Design review of a nanobody against a copper ABC transporter substrate-binding protein

The starting design is a nanobody that sits across the strands and loops of a copper ABC transporter substrate-binding protein from Enterobacteriaceae.

Target sequence: MLKHISHGDMNAASDASVQQVIKGTGIVKDIDMNSKKITISHEAIPAVGWPAMTMRFTFVNADDAINALKTGNHVDFSFIQQGNISLLKSINVTQS

Starting nanobody: QVQLVESGGGLVQAGGSLRLSCAASGFTDNIVMMGWYRQAPGKQRELVAAIYSDGRTYYADFVEGRFTISRGNAKNTVYLQMNSLSVEDTAVYYCATIIEIDEDDPGFYWGQGTQVTVSS

Here is the predicted structure of the unmutated complex.
Amino acid sequence: MLKHISHGDMNAASDASVQQVIKGTGIVKDIDMNSKKITISHEAIPAVGWPAMTMRFTFVNADDAINALKTGNHVDFSFIQQGNISLLKSINVTQS
Amino acid sequence: QVQLVESGGGLVQAGGSLRLSCAASGFTDNIVMMGWYRQAPGKQRELVAAIYSDGRTYYADFVEGRFTISRGNAKNTVYLQMNSLSVEDTAVYYCATIIEIDEDDPGFYWGQGTQVTVSS
């Protein structure tokens, strides 16, 4: 269950009440269950000025969506930026 | 390990100008992008302007030609020249950077922000 996460909230603005959910697409390059990081080679995300690049995304819990991931999967995902941490909110393998 | 320090914010009358500065320090060898974001109270942080390693620039539509992003002589420095300011530009302005240390560990970093307040 990936919903608004209160623990580990490292919001750069101490009083920020609105967090932008950012959406992206890409290919899973690495899955590190110990550090709870998914490495994704993603397409550009213009809403936040990110070019096409490889970035590491942090997940809190290994739910069914995380456990189903494999290196090479094409995914749709969403995240919030909490300071310097890109916190994964959802991730789904796309049909192709 | 990467730190960003913004300066140049303050109080200015509508129609006035400010120049924001940002210096990055730490492991900055592979800066891919430097940019400015802003956040007004109760609003989402939004991209204002960016400059990329190939020299391309981007400006949000609301900038309407009033702001100019540029790099300083030190490659780790970026400026935002803001002209014709209006009350709607009041926000905390954050410098941010994307640094690609290697293929598997790129980093996004931003600073603590600098307040810009435009009074009528």

Numbering is sequential along each chain and follows no antibody scheme. The binder's Met33, Tyr37 and Tyr52 meet the target loop at Val48 and Gly49. Its CDR3 covers target Trp50 and the strand from Met53 to Arg56, and reaches Gln81 and Asn84. All structures and outcomes here are predicted, and none is measured.

The first variant changes binder glutamate 103, which grazes target Thr54, to arginine. It scores level with the starting design, which remains the incumbent, or best design so far. Arg103 finds no steady partner, which probably explains why reversing the charge matters so little.

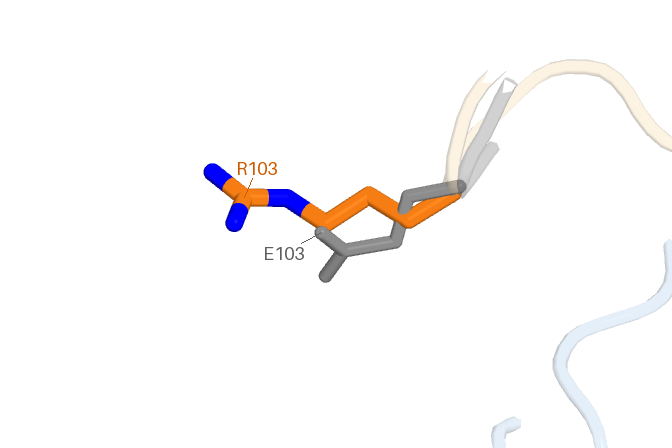
Glutamate 103 to arginine, with the old side chain gray and the new one orange; target residues, blue in these close-ups, are too distant to appear. Here and below, any dashes link polar atoms that lie close in one sampled model; the discussion ignores those that don't recur across predictions.

Next, binder proline 106, which rests on target Met53, Thr54 and Met55, is mutated to glycine. Computed binding goes up, and this becomes the incumbent. Gly106 forms a backbone-to-backbone hydrogen bond with Thr54, and binder Asp105 settles against target Arg56. Removing the ring frees a backbone NH and adds flexibility, which may help the loop meet the strand.

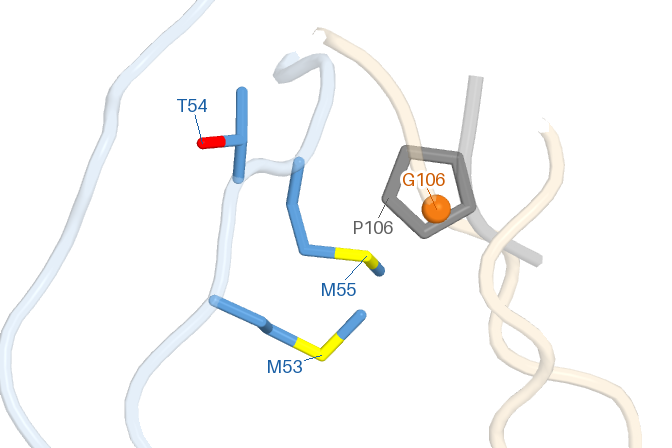
Proline 106 to glycine, beside target Met53, Thr54 and Met55.

Three binder mutations follow together: tyrosine 58 to lysine, aspartate 104 to leucine and glycine 106 to tyrosine. Tyr58 has no steady contact, Asp104 brushes target Thr39 and Thr54, and Gly106 holds its bond to Thr54. The variant outperforms the incumbent in silico, and all three are carried forward.

The binder shifts, and its Asp105 loses a salt bridge to target Arg56. Leu104 lies against Thr54 and hydrogen-bonds through its backbone to Arg56, Tyr106 covers target Met53 and Met55, and Lys58 only skims target Pro46. Burying more nonpolar surface plausibly helps, though this variant cannot apportion the credit.

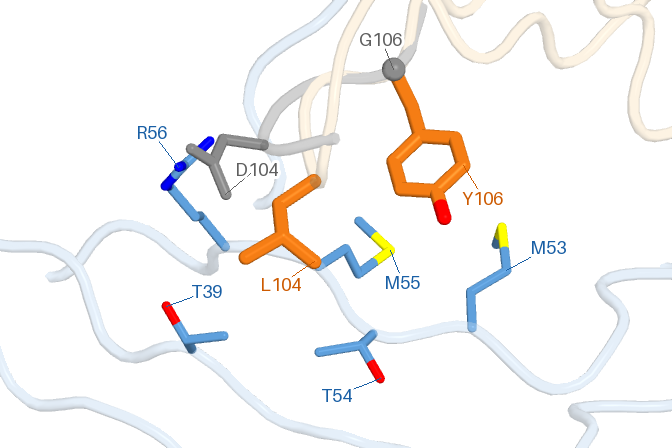
Glycine 106 to tyrosine and aspartate 104 to leucine, near target Thr39 and Met53 to Arg56, with the old binder superposed on the new placement.

Binder isoleucine 98, in contact with target Trp50 and Met53, is changed to leucine. The result is superior by the score and becomes the incumbent. Leu98 keeps the same partners, while binder Leu104 now pairs backbone to backbone with target Arg56 and binder Ile101 reaches target Asn84. Branching farther from the backbone may suit this hydrophobic patch better.

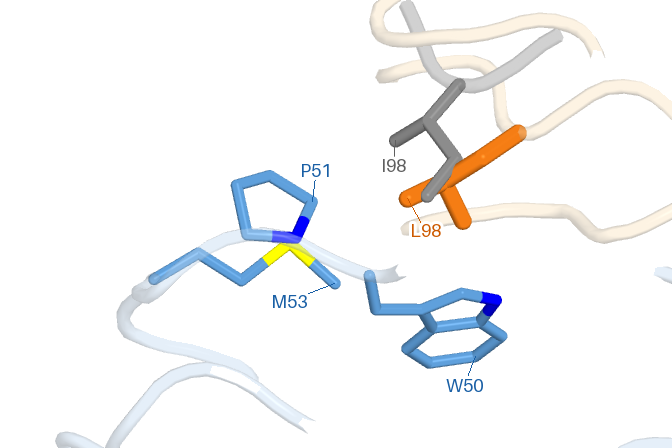
Isoleucine 98 to leucine, with target Trp50, Pro51 and Met53.

At the same site against target Trp50 and Met53, binder leucine 98 then goes to tyrosine. This scores far below the incumbent. The binder can no longer be placed reliably, so its contacts are unknown, but the larger ring with its hydroxyl may simply not fit.

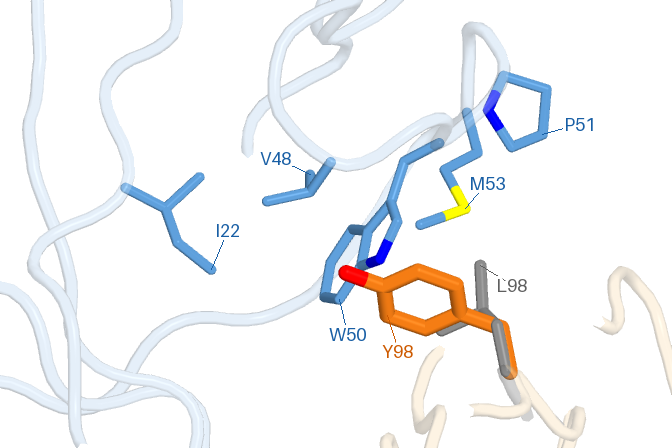
Leucine 98 to tyrosine, overlaid on the earlier placement near target Val48, Trp50 and Met53.

Binder tyrosine 106, which covers target Met53 and Met55 and bonds through its backbone to Gln81, is returned to proline. Computed binding goes down sharply. Pro106 retains Met55 and the Gln81 bond but gives up Met53, and binder Ile101 leaves target Asn84. Proline seems too compact to span both methionines in this arrangement.

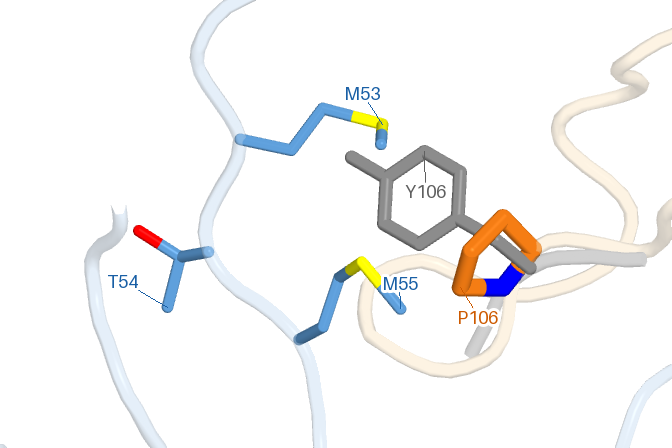
Tyrosine 106 to proline, facing target Met53, Thr54 and Met55.

Another variant takes binder methionine 33 to valine, leucine 104 to asparagine and tyrosine 109 to leucine. On the target, Met33 touches Gly49, Leu104 meets Thr39, Thr54 and Arg56, and Tyr109 rests on Gly83. The combination underperforms in silico. Val33 meets target Pro51 instead, and Leu109 only grazes Asn84. Asn104 keeps Thr54 and the backbone bond but trades packing against Thr39 and Arg56 for Met55. Reduced nonpolar coverage may be responsible, though no mutation is isolated.

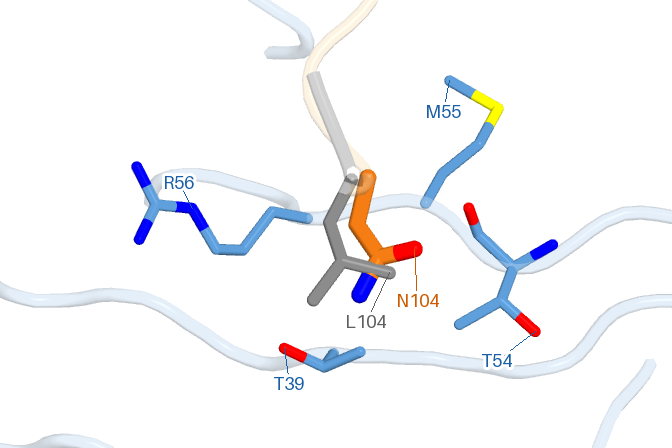
Leucine 104 to asparagine, among target Thr39, Thr54, Met55 and Arg56.

Binder glycine 107, in glancing contact with target Gln81, Gly83 and Asn84, is mutated to asparagine. The variant is inferior by the score. Asn107 presses on Gly83 and Asn84 and hydrogen-bonds to the latter, but binder Phe108 loses its backbone bond to Gly83, and Tyr109 also leaves that residue. The added contacts apparently fail to repay what the neighbors lose.

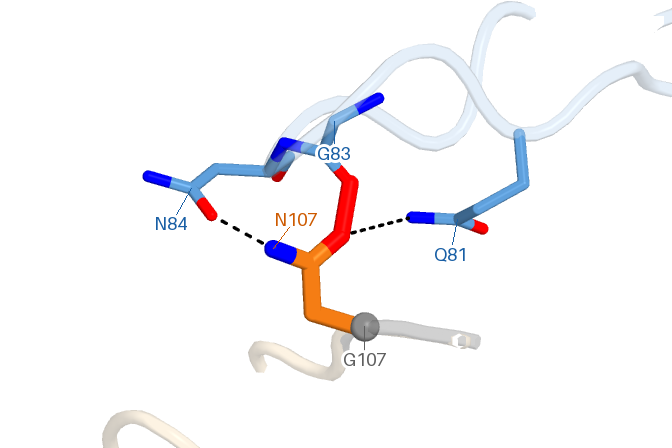
Glycine 107 to asparagine, beside target Gln81, Gly83 and Asn84.

Binder isoleucine 101 to serine, tyrosine 106 to histidine and glycine 107 to glutamine come as a set. Ile101 touches target Asn84, Tyr106 spans the methionines, and Gly107 lies by the Gly83 loop. Computed binding falls steeply. In a shifted complex, His106 still meets both methionines and bonds to the target's Thr54 backbone, but Ser101 has no stable partner and Gln107 merely brushes Arg56. Binder Leu98 also loses target Trp50, suggesting that the disturbance spreads beyond the mutated sites.

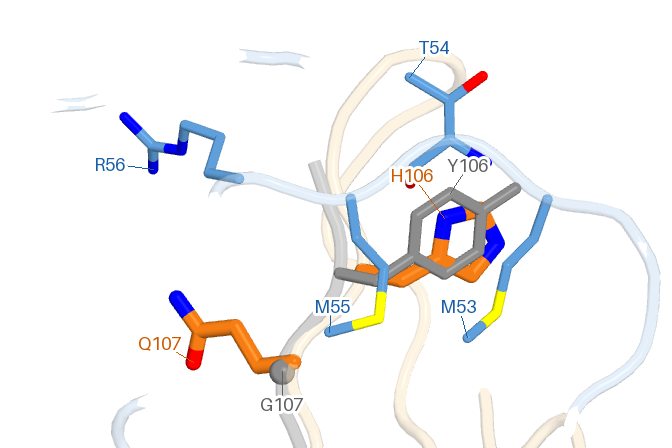
Tyrosine 106 to histidine and glycine 107 to glutamine, along target Met53 to Arg56, with the old binder superposed on the new placement.

The next variant combines binder tyrosine 52 to alanine, tyrosine 106 to tryptophan and glycine 107 to threonine. Tyr52 bonds to the target's Gly49 backbone and lies on Gly49 and Pro51, while Tyr106 and Gly107 face the methionines and the Gly83 loop. It is far inferior by the score. No trustworthy complex emerges, and either a lost CDR2 anchor or crowding in CDR3 could be the cause.

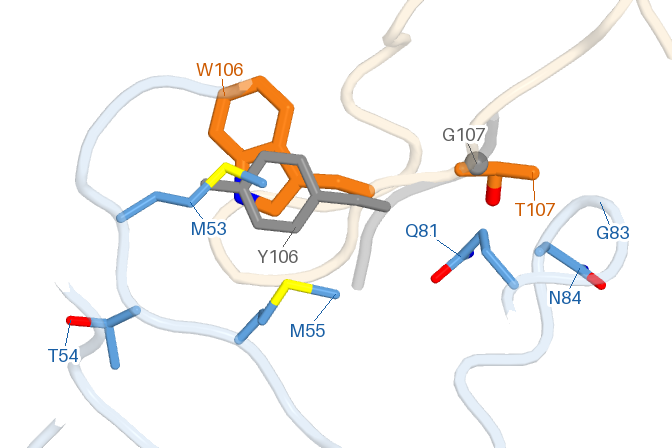
Tyrosine 106 to tryptophan and glycine 107 to threonine, overlaid on the earlier placement near target Met53, Met55, Gln81 and Asn84.

Binder aspartate 105, whose salt bridge to target Arg56 is present again in the incumbent, is changed to arginine. Computed binding holds about steady, and Asp105 stays. Arg105 only skims target Asn84, while the backbone of binder Glu103 gains a bond to Arg56. The bridge may contribute little, or the new bond may compensate.

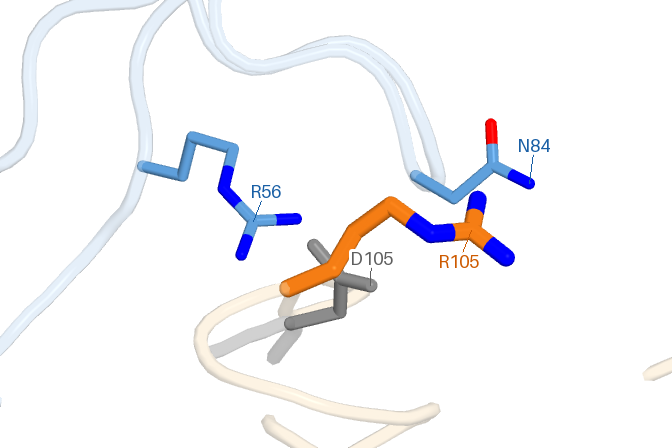
Aspartate 105 to arginine, with target Arg56 and Asn84.

Binder tyrosine 106, lying across target Met53 and Met55, now goes to histidine alone. This scores below the incumbent. His106 keeps Met53 and the backbone bond to target Gln81 but loses Met55. A smaller, more polar ring is probably a poorer match for the methionines.

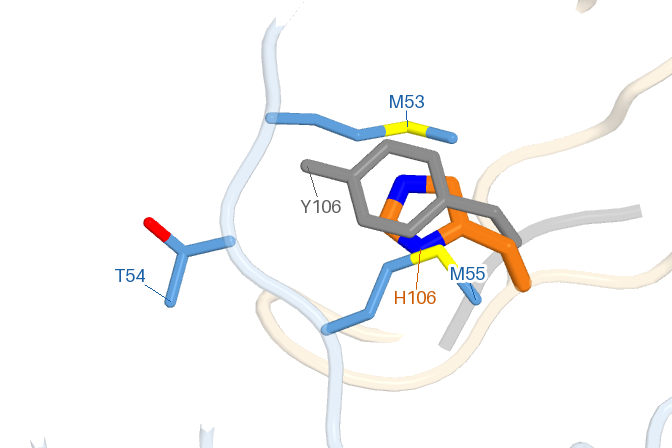
Tyrosine 106 to histidine, against target Met53, Thr54 and Met55.

In CDR1, binder aspartate 29, which has no lasting target contact, is mutated to serine. The two designs are comparable in silico, and the incumbent stands. Ser29 likewise has no steady partner, consistent with a position outside the interface.

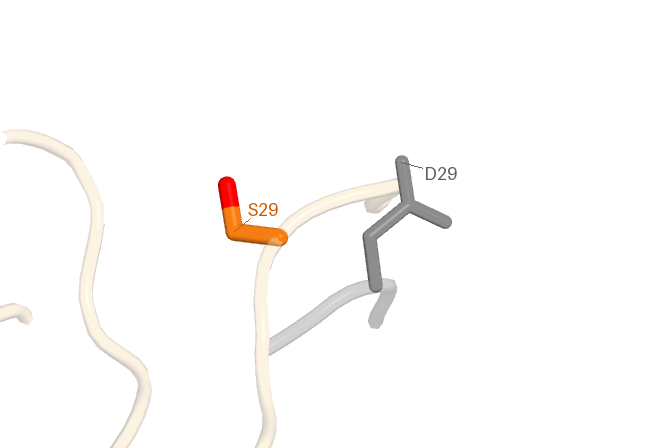
Aspartate 29 to serine, with no target residue near enough to draw.

Binder valine 32 to leucine, leucine 98 to isoleucine and tyrosine 106 to leucine are tested together. Val32 touches target Pro51, Leu98 meets Trp50 and Met53, and Tyr106 covers Met53 and Met55. The variant underperforms by a wide margin in silico. Its placement is too uncertain for contacts to explain why. Ile98 scored below leucine earlier, but its share here is unknown.

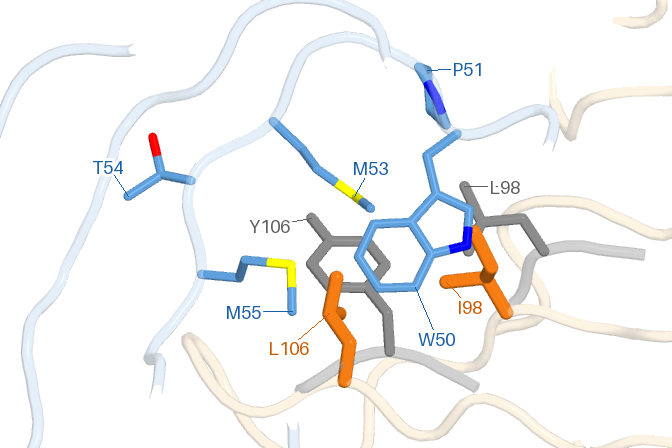
Tyrosine 106 to leucine and leucine 98 to isoleucine, near target Trp50, Pro51, Met53 and Met55.

Binder tyrosine 106, the partner of target Met53, Met55 and Gln81, is changed to serine. There is a large drop in computed binding. Ser106 retains only Met53, the binder moves, and its Leu104 loses both target Thr54 and the backbone pairing with Arg56. The tyrosine ring may therefore help position the surrounding loop as well.

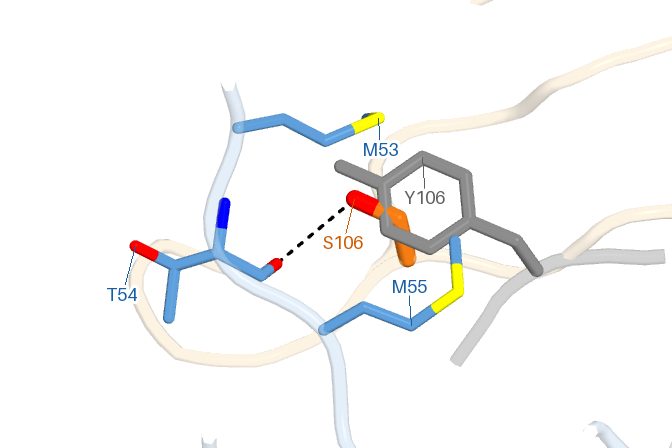
Tyrosine 106 to serine, beside target Met53, Thr54 and Met55.

Binder leucine 98, set against target Trp50 and Met53, is mutated to valine. The variant scores far below the incumbent. Val98 touches Trp50 but no longer Met53, so it is probably too short to bridge them.

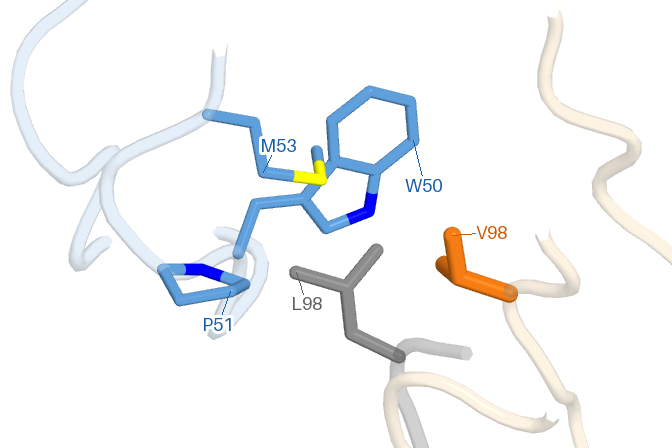
Leucine 98 to valine, with target Trp50, Pro51 and Met53.

The best design overall is the fourth variant, which carries Lys58, Leu98, Leu104 and Tyr106. It scores far above the start, and its interface is predicted with confidence.

Final nanobody: QVQLVESGGGLVQAGGSLRLSCAASGFTDNIVMMGWYRQAPGKQRELVAAIYSDGRTKYADFVEGRFTISRGNAKNTVYLQMNSLSVEDTAVYYCATLIEIDELDYGFYWGQGTQVTVSS

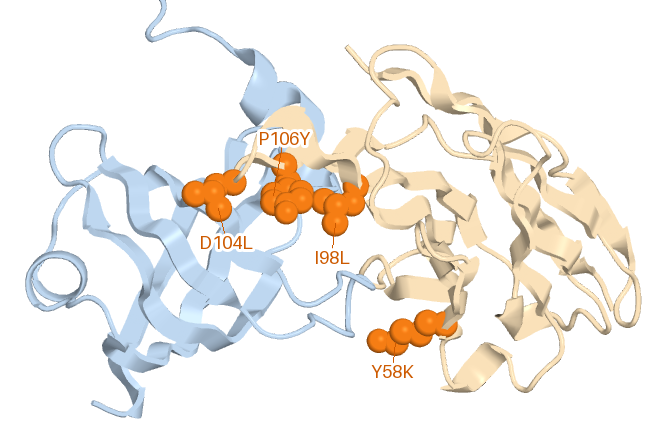
The final complex, with the target pale blue, the binder pale orange and the side chains that differ from the start as orange spheres.

The predictions favor a binder that closely covers the target's Trp50, Met53 and Met55. At binder position 98 they prefer leucine, with isoleucine behind and the shorter valine and bulkier tyrosine far behind. At 106 they prefer a tyrosine spanning both methionines. Histidine is inferior there and proline and serine much more so, although glycine beats proline in the starting loop.

Around this core, the favored design has Leu104 on the target strand and Gly107 beside the target's Gly83 loop, while Val32, Met33, Tyr37 and Tyr52 hold the target loop from Val48 to Pro51. Of these, only Gly107 is tested alone. Charge at binder positions 29, 103 and 105 appears to matter little. The predictions argue against resizing Leu98, shrinking Tyr106, or adding a side chain at 107 that costs Phe108 its backbone bond to the target.